# Tuning an antibody Fv against an XRE family regulator

The target was a transcriptional regulator of the XRE family, or possibly a single domain of one. The site was a largely helical surface on which hydrophobic side chains lay among acidic ones, with one lysine close by.

Target sequence: MAKQMTFKDLYLREKEKPTPAQSFIEDIAELTKRSANTVRMWLQGKQTPDALAQSLIAEKFDIDVSTLFPEN

Starting Fv: VH: QVQLVQSGSELKKPGASVKVSCKASEYTFTKHLMNWVKQAPGQGFEWMGWILPSVGKTTYAQGFTGRFVFSLDTSVSTAYLQISSLKAEDTATYYCANIRGGPIAYWGQGTTVTVSS VL: DVVMTQTPPSLPVNPGEPASISCRSSQSLLKYSYLTILHWYLQKPGQSPQLLIYKISNRASGVPDRFSGSGSGTDFTLKISWVEAEDVGVYFCSQDRAFSYTFGGGTKLEIK

Predicted structure:
Amino acid sequence: MAKQMTFKDLYLREKEKPTPAQSFIEDIAELTKRSANTVRMWLQGKQTPDALAQSLIAEKFDIDVSTLFPEN
Amino acid sequence: QVQLVQSGSELKKPGASVKVSCKASEYTFTKHLMNWVKQAPGQGFEWMGWILPSVGKTTYAQGFTGRFVFSLDTSVSTAYLQISSLKAEDTATYYCANIRGGPIAYWGQGTTVTVSS
Amino acid sequence: DVVMTQTPPSLPVNPGEPASISCRSSQSLLKYSYLTILHWYLQKPGQSPQLLIYKISNRASGVPDRFSGSGSGTDFTLKISWVEAEDVGVYFCSQDRAFSYTFGGGTKLEIK
Repeated sequence: MAKQMTFKDLYLREKEKPTPAQSFIEDIAELTKRSANTVRMWLQGKQTPDALAQSLIAEKFDIDVSTLFPEN
Repeated sequence: QVQLVQSGSELKKPGASVKVSCKASEYTFTKHLMNWVKQAPGQGFEWMGWILPSVGKTTYAQGFTGRFVFSLDTSVSTAYLQISSLKAEDTATYYCANIRGGPIAYWGQGTTVTVSS
Repeated sequence: DVVMTQTPPSLPVNPGEPASISCRSSQSLLKYSYLTILHWYLQKPGQSPQLLIYKISNRASGVPDRFSGSGSGTDFTLKISWVEAEDVGVYFCSQDRAFSYTFGGGTKLEIK
């Protein structure tokens, strides 16, 4: 017997979709082959992306790596 | 604007090797991924992988992890594709290609490698 | 890997008539807004490929406005409002998930 989707079930499905910020984090994680938590650590300044990760991010956004990561 | 100029077509026998060059006319050669793409006669495209000149890091697509080697000479802004132990199925046109933000935006003119007995 | 399935493989068209080319991905290309990107290329006879449409619907520089791209999820379409003789060639879709590229098999556009 298939369970019907209630109005509340529909809302909960939509609520579970990522926010724009979460989507950005997940995209960067996939791009660099790192976890979402690692990307959050980069954003918090607790870790720094390595040279490869910096280059891939810079290439994706077509922004010079030294502009995007000026503290290197 | 980026221009990618590749070396000339090659006729080879099975078991030989070939090295295709791709010279980039740009001042930022080291900052962009250099892709290699194969197009067999009458067929579509197979992405072979890329090399990032600034780091020297390579990525090979599945199916291209053996006899195919990407390399660089940054002093002359040139990327290389070397194929060893050539087989008949390596007969194809090979392209070097740069991306900008996602799409492959700039393609070399192609180098045709023909492998025949 | 994301498989791109392109139809039709051959498309004969009279000059001045519309054309439509379909591209289907094995996975949704709308999972992430920054990563999942679909592009279209044209390879004219004897030439290397050229970028035609990027990011689903954006025309590359110099591409006439009779070319348009659309689609979402797994289904994408390239349309030519009216075909001209210079449009002859092979059209390819591609995706660039995390700089890992796959291409459709191609659609050869021919003048009837």

All structures and all effects on binding described here came from computational prediction, not from laboratory measurement. Residues are numbered sequentially along each chain rather than by an antibody scheme. The prefixes H: and L: mark the heavy and light chains, and unprefixed residues belong to the target.

In the starting model, the heavy chain lay along Leu52, Ser55, Leu56 and Glu59 and reached Asp62 and Asp64 in the following loop. The light chain covered Phe24, Asp27, Glu30, Leu31, Lys60 and Phe61.

## Design 1: L:L35I/L:F99L

With L:L35I/L:F99L, predicted binding improved over the starting Fv. In CDR-L1, L:Ile35 kept the leucine's contacts with Asp27 and Leu31, gave up Glu30 and gained a backbone hydrogen bond to Lys60. In CDR-L3, L:Leu99 lost the phenylalanine's contact with Leu56 but still lay against Leu31, Glu59 and Lys60. A smaller hydrophobic group may have let the loops settle more closely, although neither swap was tested alone. This design became the running best.

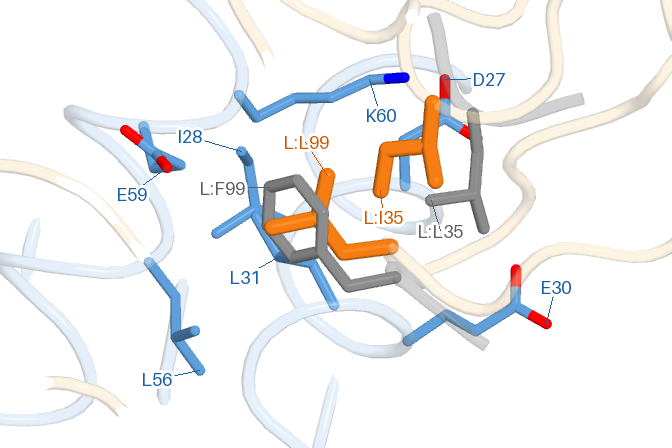
L:F99L and L:L35I near Asp27, Leu31, Glu59 and Lys60, with old side chains in gray, new ones in orange and target residues in blue. In every panel, a dashed line is a polar contact in that particular model; the description keeps to bonds found in a majority of the models.

## Design 2: L:S33G

L:S33G left predicted binding essentially unchanged. In CDR-L1, L:Ser33 had formed a hydrogen bond to Asp27, whereas glycine made no lasting contact. That bond apparently contributed little, as is common when water can serve as an equally good partner. The serine stayed.

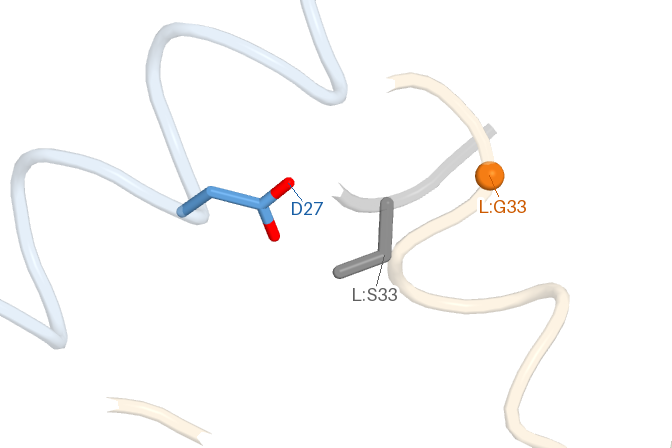
L:S33G beside Asp27.

## Design 3: H:G101L/L:I35L/L:L99F

The combination H:G101L/L:I35L/L:L99F scored far below the running best, and the complex could not be modelled reliably. The light-chain swaps merely restored the starting residues, which had supported a bound model, so suspicion fell on H:Leu101. The CDR-H3 glycine it replaced had formed a backbone-to-backbone hydrogen bond with Glu59, and such a close approach probably left no room for leucine. The swaps were dropped.

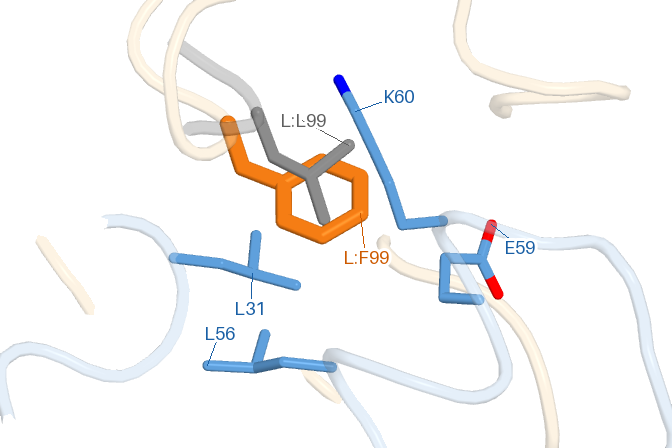
L:L99F with Leu31, Leu56, Glu59 and Lys60.

## Design 4: L:D96L

The single swap L:D96L was expected to reduce affinity sharply, and no dependable bound structure emerged. In CDR-L3, L:Asp96 had formed a salt bridge with Lys60. Leucine is similar in shape but uncharged, so it probably left the lysine without a partner. The aspartate was retained.

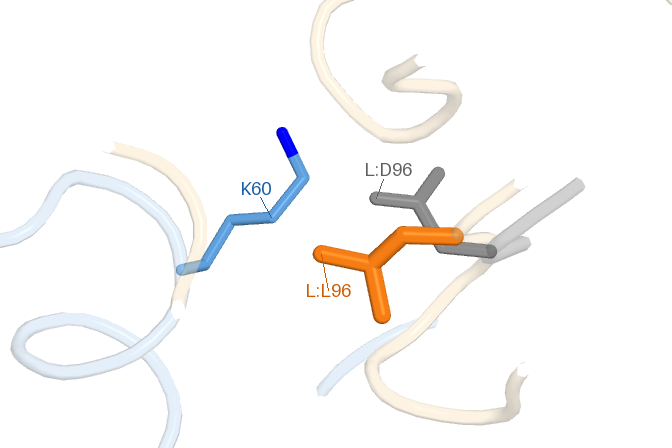
L:D96L beside Lys60.

## Design 5: L:L30P

L:L30P improved predicted binding. Neither residue at this CDR-L1 position made steady contact with the target. Elsewhere, L:Ala98 gained a contact with Leu31, while L:Arg97 stopped packing against Glu30 but kept its salt bridge. Proline restricts the backbone and may have steadied the loop, though the contacts did not establish a cause. The swap joined the running best.

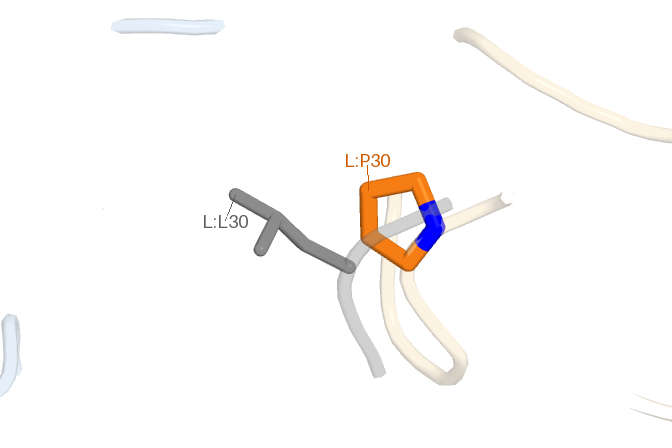
L:L30P, with no target residue near enough to be drawn.

## Design 6: H:L33F/H:K57E/H:T58P

Predicted binding was reduced by H:L33F/H:K57E/H:T58P. In CDR-H1, H:Phe33 extended the leucine's contacts to Leu52 and Ser55 but lost its backbone hydrogen bond to Glu59, against which H:His32 also stopped packing. In CDR-H2, H:Glu57 lost the lysine's contact with Leu52, and position 58 remained off the interface. H:Trp50 and H:Val55 now reached Leu52, but the extra hydrophobic contact evidently did not compensate for the other changes. None of the swaps was kept.

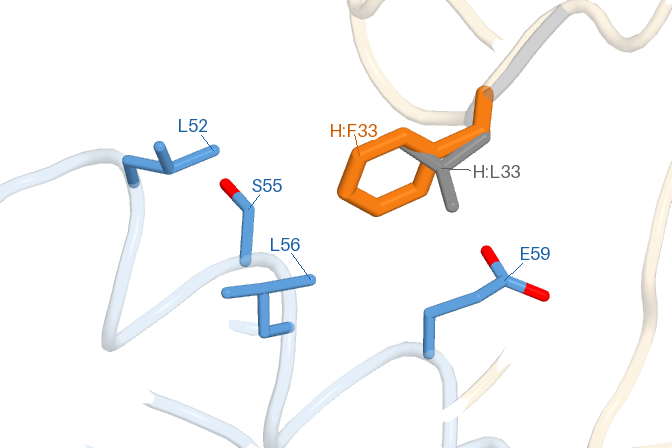
H:L33F with Leu52, Ser55, Leu56 and Glu59.

## Design 7: H:I99F

After H:I99F, predicted binding was about the same. The CDR-H3 isoleucine had only grazed Glu59, whereas phenylalanine rested against it. An aromatic ring offers little to a carboxylate, which may be why the fuller contact brought no benefit. The running best kept isoleucine.

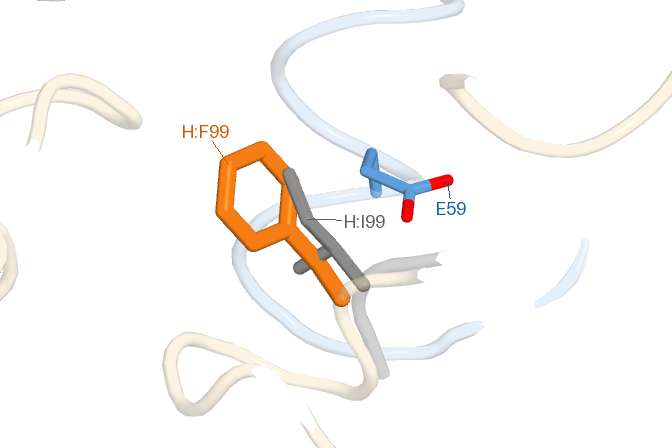
H:I99F beside Glu59.

## Design 8: H:L52Q/L:I35M/L:L99N

H:L52Q/L:I35M/L:L99N scored far below the running best and yielded no trustworthy model of the complex. H:Leu52 in CDR-H2 had lain against Leu52 and Ser55 of the target, L:Ile35 against Asp27, Glu30 and Lys60, and L:Leu99 against Leu31, Glu59 and Lys60. Two polar amides and a flexible methionine plausibly weakened this packing, but the blame could not be divided among them. All three were discarded.

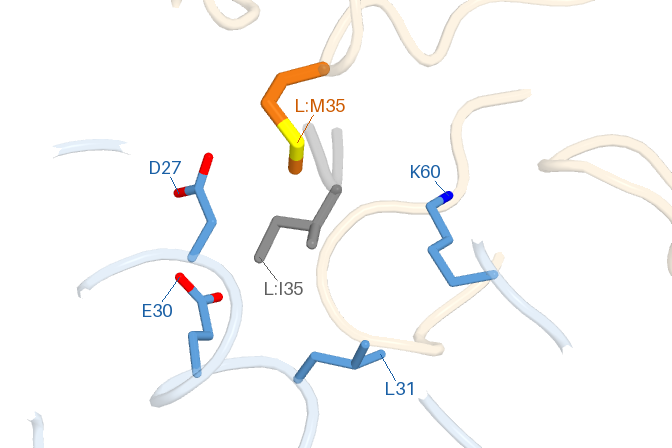
L:I35M, laid onto the earlier design's pose, with Asp27, Glu30, Leu31 and Lys60.

## Design 9: H:H32R

H:H32R made no appreciable difference to predicted binding. The CDR-H1 histidine had packed against Glu59 and hydrogen-bonded to it, while arginine formed salt bridges with both Glu59 and Asp62. The cost of ordering a long side chain and stripping water from the charges may have cancelled the gain. Histidine remained.

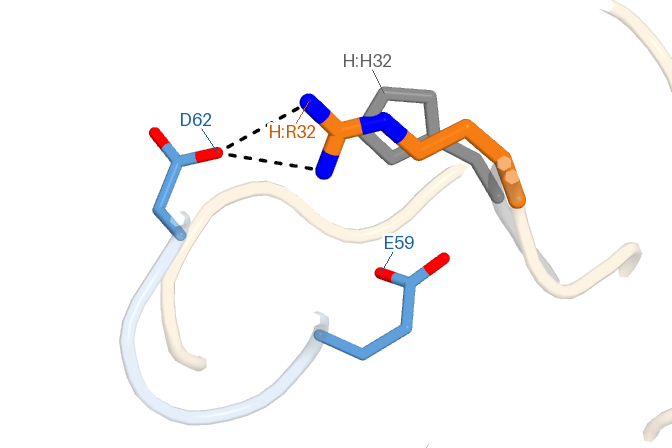
H:H32R with Glu59 and Asp62.

## Design 10: H:G101A/L:L99V

The pair H:G101A/L:L99V greatly reduced predicted binding, leaving the position of the Fv uncertain. H:Gly101 had lightly touched Glu59, Lys60 and Asp62, so even a methyl group may have crowded it, consistent with design 3. The shorter L:Val99 may also have fallen short of the leucine's partners Leu31, Glu59 and Lys60. Either swap could have been responsible, and neither was kept.

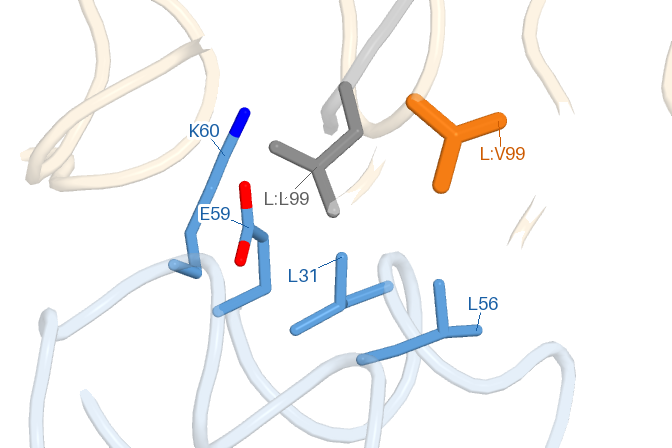
L:L99V with Leu31, Leu56, Glu59 and Lys60.

## Design 11: H:L33T/L:Y34L/L:L99S

H:L33T/L:Y34L/L:L99S scored below the running best. H:Thr33 kept the backbone hydrogen bond to Glu59 and added another, but it lost Leu56, and H:His32 disengaged from Glu59. In CDR-L1, L:Leu34 held Phe24, Phe61 and the backbone bond to Asp27 but lacked the tyrosine's packing on Ser23 and Asp27. L:Ser99 made no steady contact, and L:Ala98 left Leu31. Together, the smaller side chains seemed to surrender too much packing, and they were not carried forward.

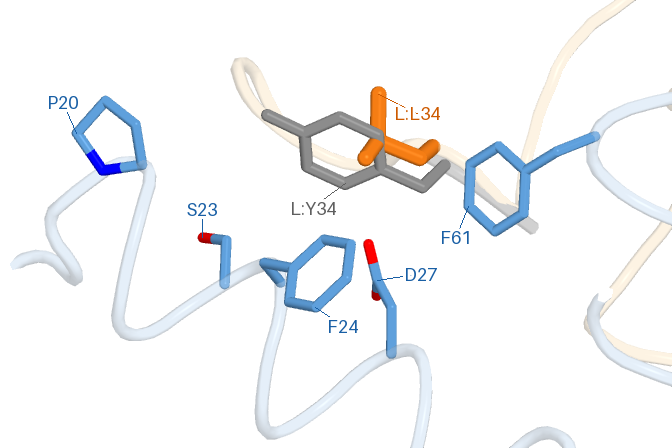
L:Y34L with Ser23, Phe24, Asp27 and Phe61.

## Design 12: H:T28I/H:V55L/H:I99G

The swaps H:T28I/H:V55L/H:I99G were expected to enhance affinity. In CDR-H2, H:Val55 had just brushed Ala51, whereas the longer leucine packed against both Ala51 and Leu52. Position 28 in CDR-H1 stayed clear of the target, H:Gly99 grazed Glu59 as isoleucine had, and H:His32 lost its packing on Glu59. The new hydrophobic contact was the most visible explanation, but it was not tested alone. All three swaps entered the running best.

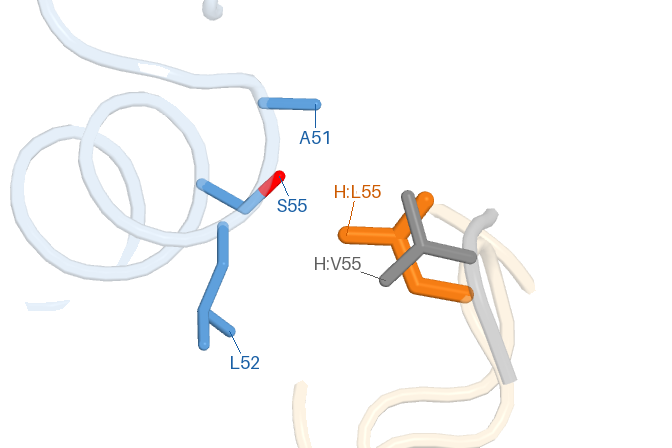
H:V55L with Ala51, Leu52 and Ser55.

## Design 13: H:P103A/L:L29I/L:I37D

Predicted binding improved with H:P103A/L:L29I/L:I37D. In CDR-L1, L:Ile37 had made no steady contact, but aspartate formed a salt bridge with Lys60, giving it a second acidic partner alongside L:Asp96. Meanwhile L:Ile35 lost its packing and backbone bond to that lysine. H:Ala103 and L:Ile29, like their predecessors, stayed off the target. The added charge pair was a plausible source of the gain, although the other swaps may have shaped their loops. This design became the running best.

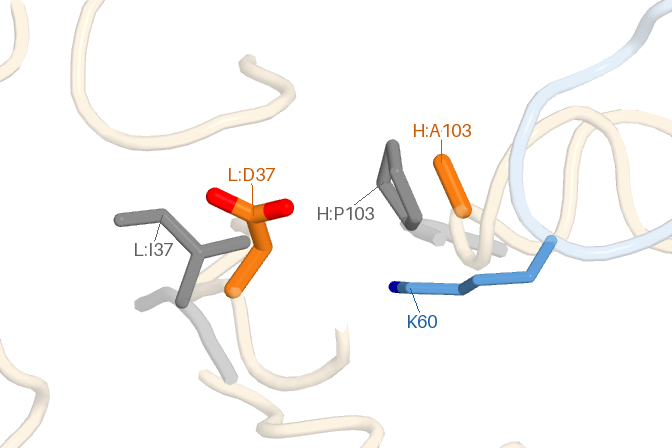
L:I37D and H:P103A, with Lys60 drawn.

## Design 14: H:K31G/H:L55V/L:I35L

H:K31G/H:L55V/L:I35L was expected to reduce affinity substantially. Glycine in CDR-H1 removed the salt bridge from H:Lys31 to Asp64, and H:Val55 only skimmed Ala51 and Leu52. L:Leu35 kept the isoleucine's packing and added a backbone bond to Lys60, but H:Leu33 lost its backbone bond to Glu59 and L:Tyr34 left Ser23. The heavy chain had probably loosened at both ends of its footprint. The running best stood.

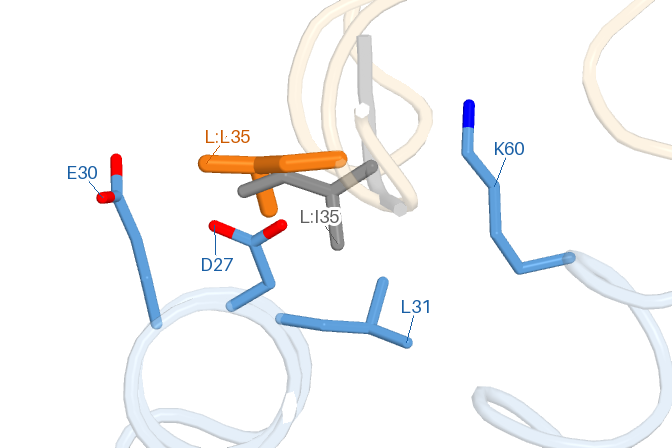
L:I35L with Asp27, Glu30, Leu31 and Lys60.

## Design 15: H:G99F/L:Y34F

With H:G99F/L:Y34F, predicted binding was reduced. H:Phe99 packed on Glu59, which glycine had barely reached. L:Phe34 lost Ser23 but gained Ile28 and Lys60, including a backbone bond to the lysine, and L:Ser33 bonded to Asp27. The larger set of contacts did not readily explain the decline, although the backbone bond from H:Leu33 to Glu59 was again missing and may have mattered. Both swaps were set aside.

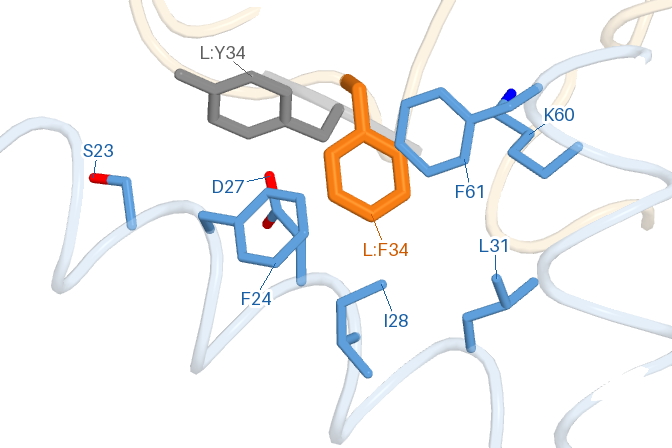
L:Y34F with Ser23, Phe24, Asp27, Ile28, Lys60 and Phe61.

## Design 16: H:G99D/L:Y34I/L:L99E

H:G99D/L:Y34I/L:L99E scored far below the running best. H:Asp99 placed a negative charge close to Glu59, and H:Leu33 lost its backbone bond to that residue. L:Ile34 exchanged Ser23 for Ile28. L:Glu99 formed a salt bridge with Lys60 but gave up the leucine's packing, including that on Leu31 and Leu56. Repulsion and lost hydrophobic contact probably outweighed another acid for a lysine already served by two. Nothing was carried forward.

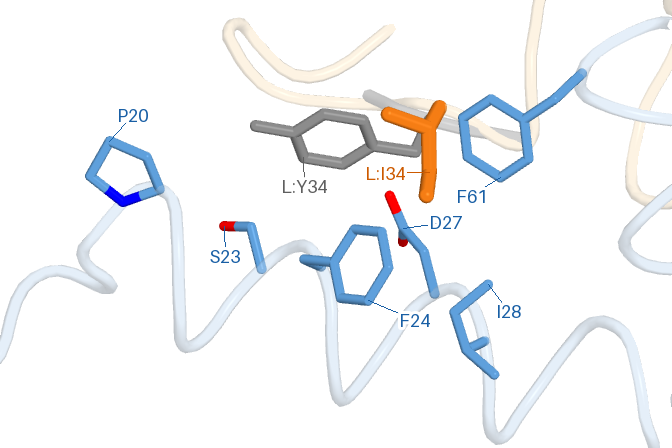
L:Y34I with Ser23, Phe24, Asp27, Ile28 and Phe61.

## Design 17: H:L33R/H:S54G/L:R97N

Predicted binding fell steeply with H:L33R/H:S54G/L:R97N. H:Arg33 kept the backbone bond to Glu59 and added a salt bridge, but it lost Leu56, and H:His32 lost its hydrogen bond to Glu59. In CDR-H2, H:Gly54 and H:Leu52 no longer touched Ser55. In CDR-L3, L:Asn97 could not replace the arginine's salt bridge with Glu30. H:Arg100 traded packing on Asp62 for a salt bridge, but the new charge pairs apparently did not offset the losses. The swaps were rejected.

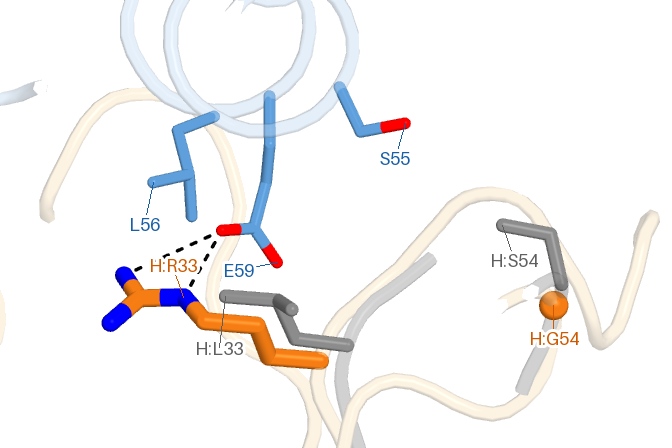
H:L33R and H:S54G with Ser55, Leu56 and Glu59.

## The final design

Design 13 was the best overall. It carried H:T28I/H:V55L/H:I99G/H:P103A and L:L29I/L:L30P/L:L35I/L:I37D/L:F99L. Its predicted binding was far better than that of the starting Fv, although the interface was modelled with only moderate confidence.

Final Fv: VH: QVQLVQSGSELKKPGASVKVSCKASEYIFTKHLMNWVKQAPGQGFEWMGWILPSLGKTTYAQGFTGRFVFSLDTSVSTAYLQISSLKAEDTATYYCANGRGGAIAYWGQGTTVTVSS VL: DVVMTQTPPSLPVNPGEPASISCRSSQSIPKYSYITDLHWYLQKPGQSPQLLIYKISNRASGVPDRFSGSGSGTDFTLKISWVEAEDVGVYFCSQDRALSYTFGGGTKLEIK

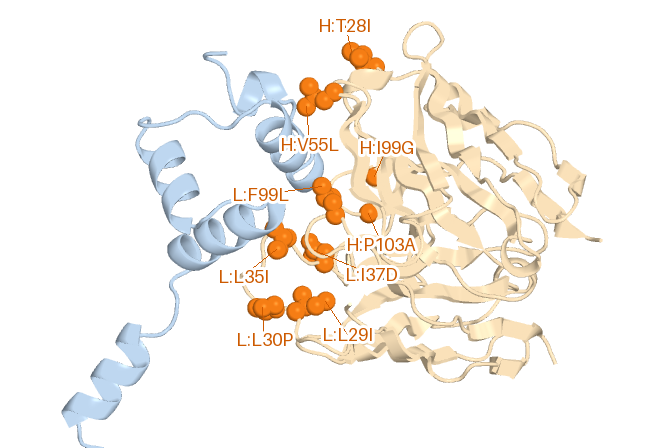
The whole final complex, with the target in pale blue, the Fv in pale orange and the side chains that differ from the start as orange spheres.

## What the target asked of a binder

The predictions favored acidic partners for Lys60, with L:Asp96 the best supported and L:Asp37 alongside it. Around Glu59, they favored close backbone contact from H:Leu33 and H:Gly101, with a hydrogen bond from H:His32, where arginine served about equally well. At the edges, the best design paired H:Lys31 with Asp64 and L:Arg97 with Glu30.

Between these charges, the models preferred well-fitted nonpolar surfaces: L:Ile35 and L:Leu99 on Leu31, H:Leu33 and H:Trp50 on Leu56, H:Leu55 on Ala51 and Leu52, and the ring of L:Tyr34 on Phe24 and Phe61. Proline was favored at L:30, away from the interface.

The clearest things to avoid were removing the charge at L:96 and adding bulk at H:101. Designs with a small or polar residue at L:99, or an acid beside Glu59, also had lower predicted affinity, though those swaps always came with others. Extra contacts or salt bridges did not by themselves ensure better predicted binding, especially when existing packing or backbone hydrogen bonds were lost along the way.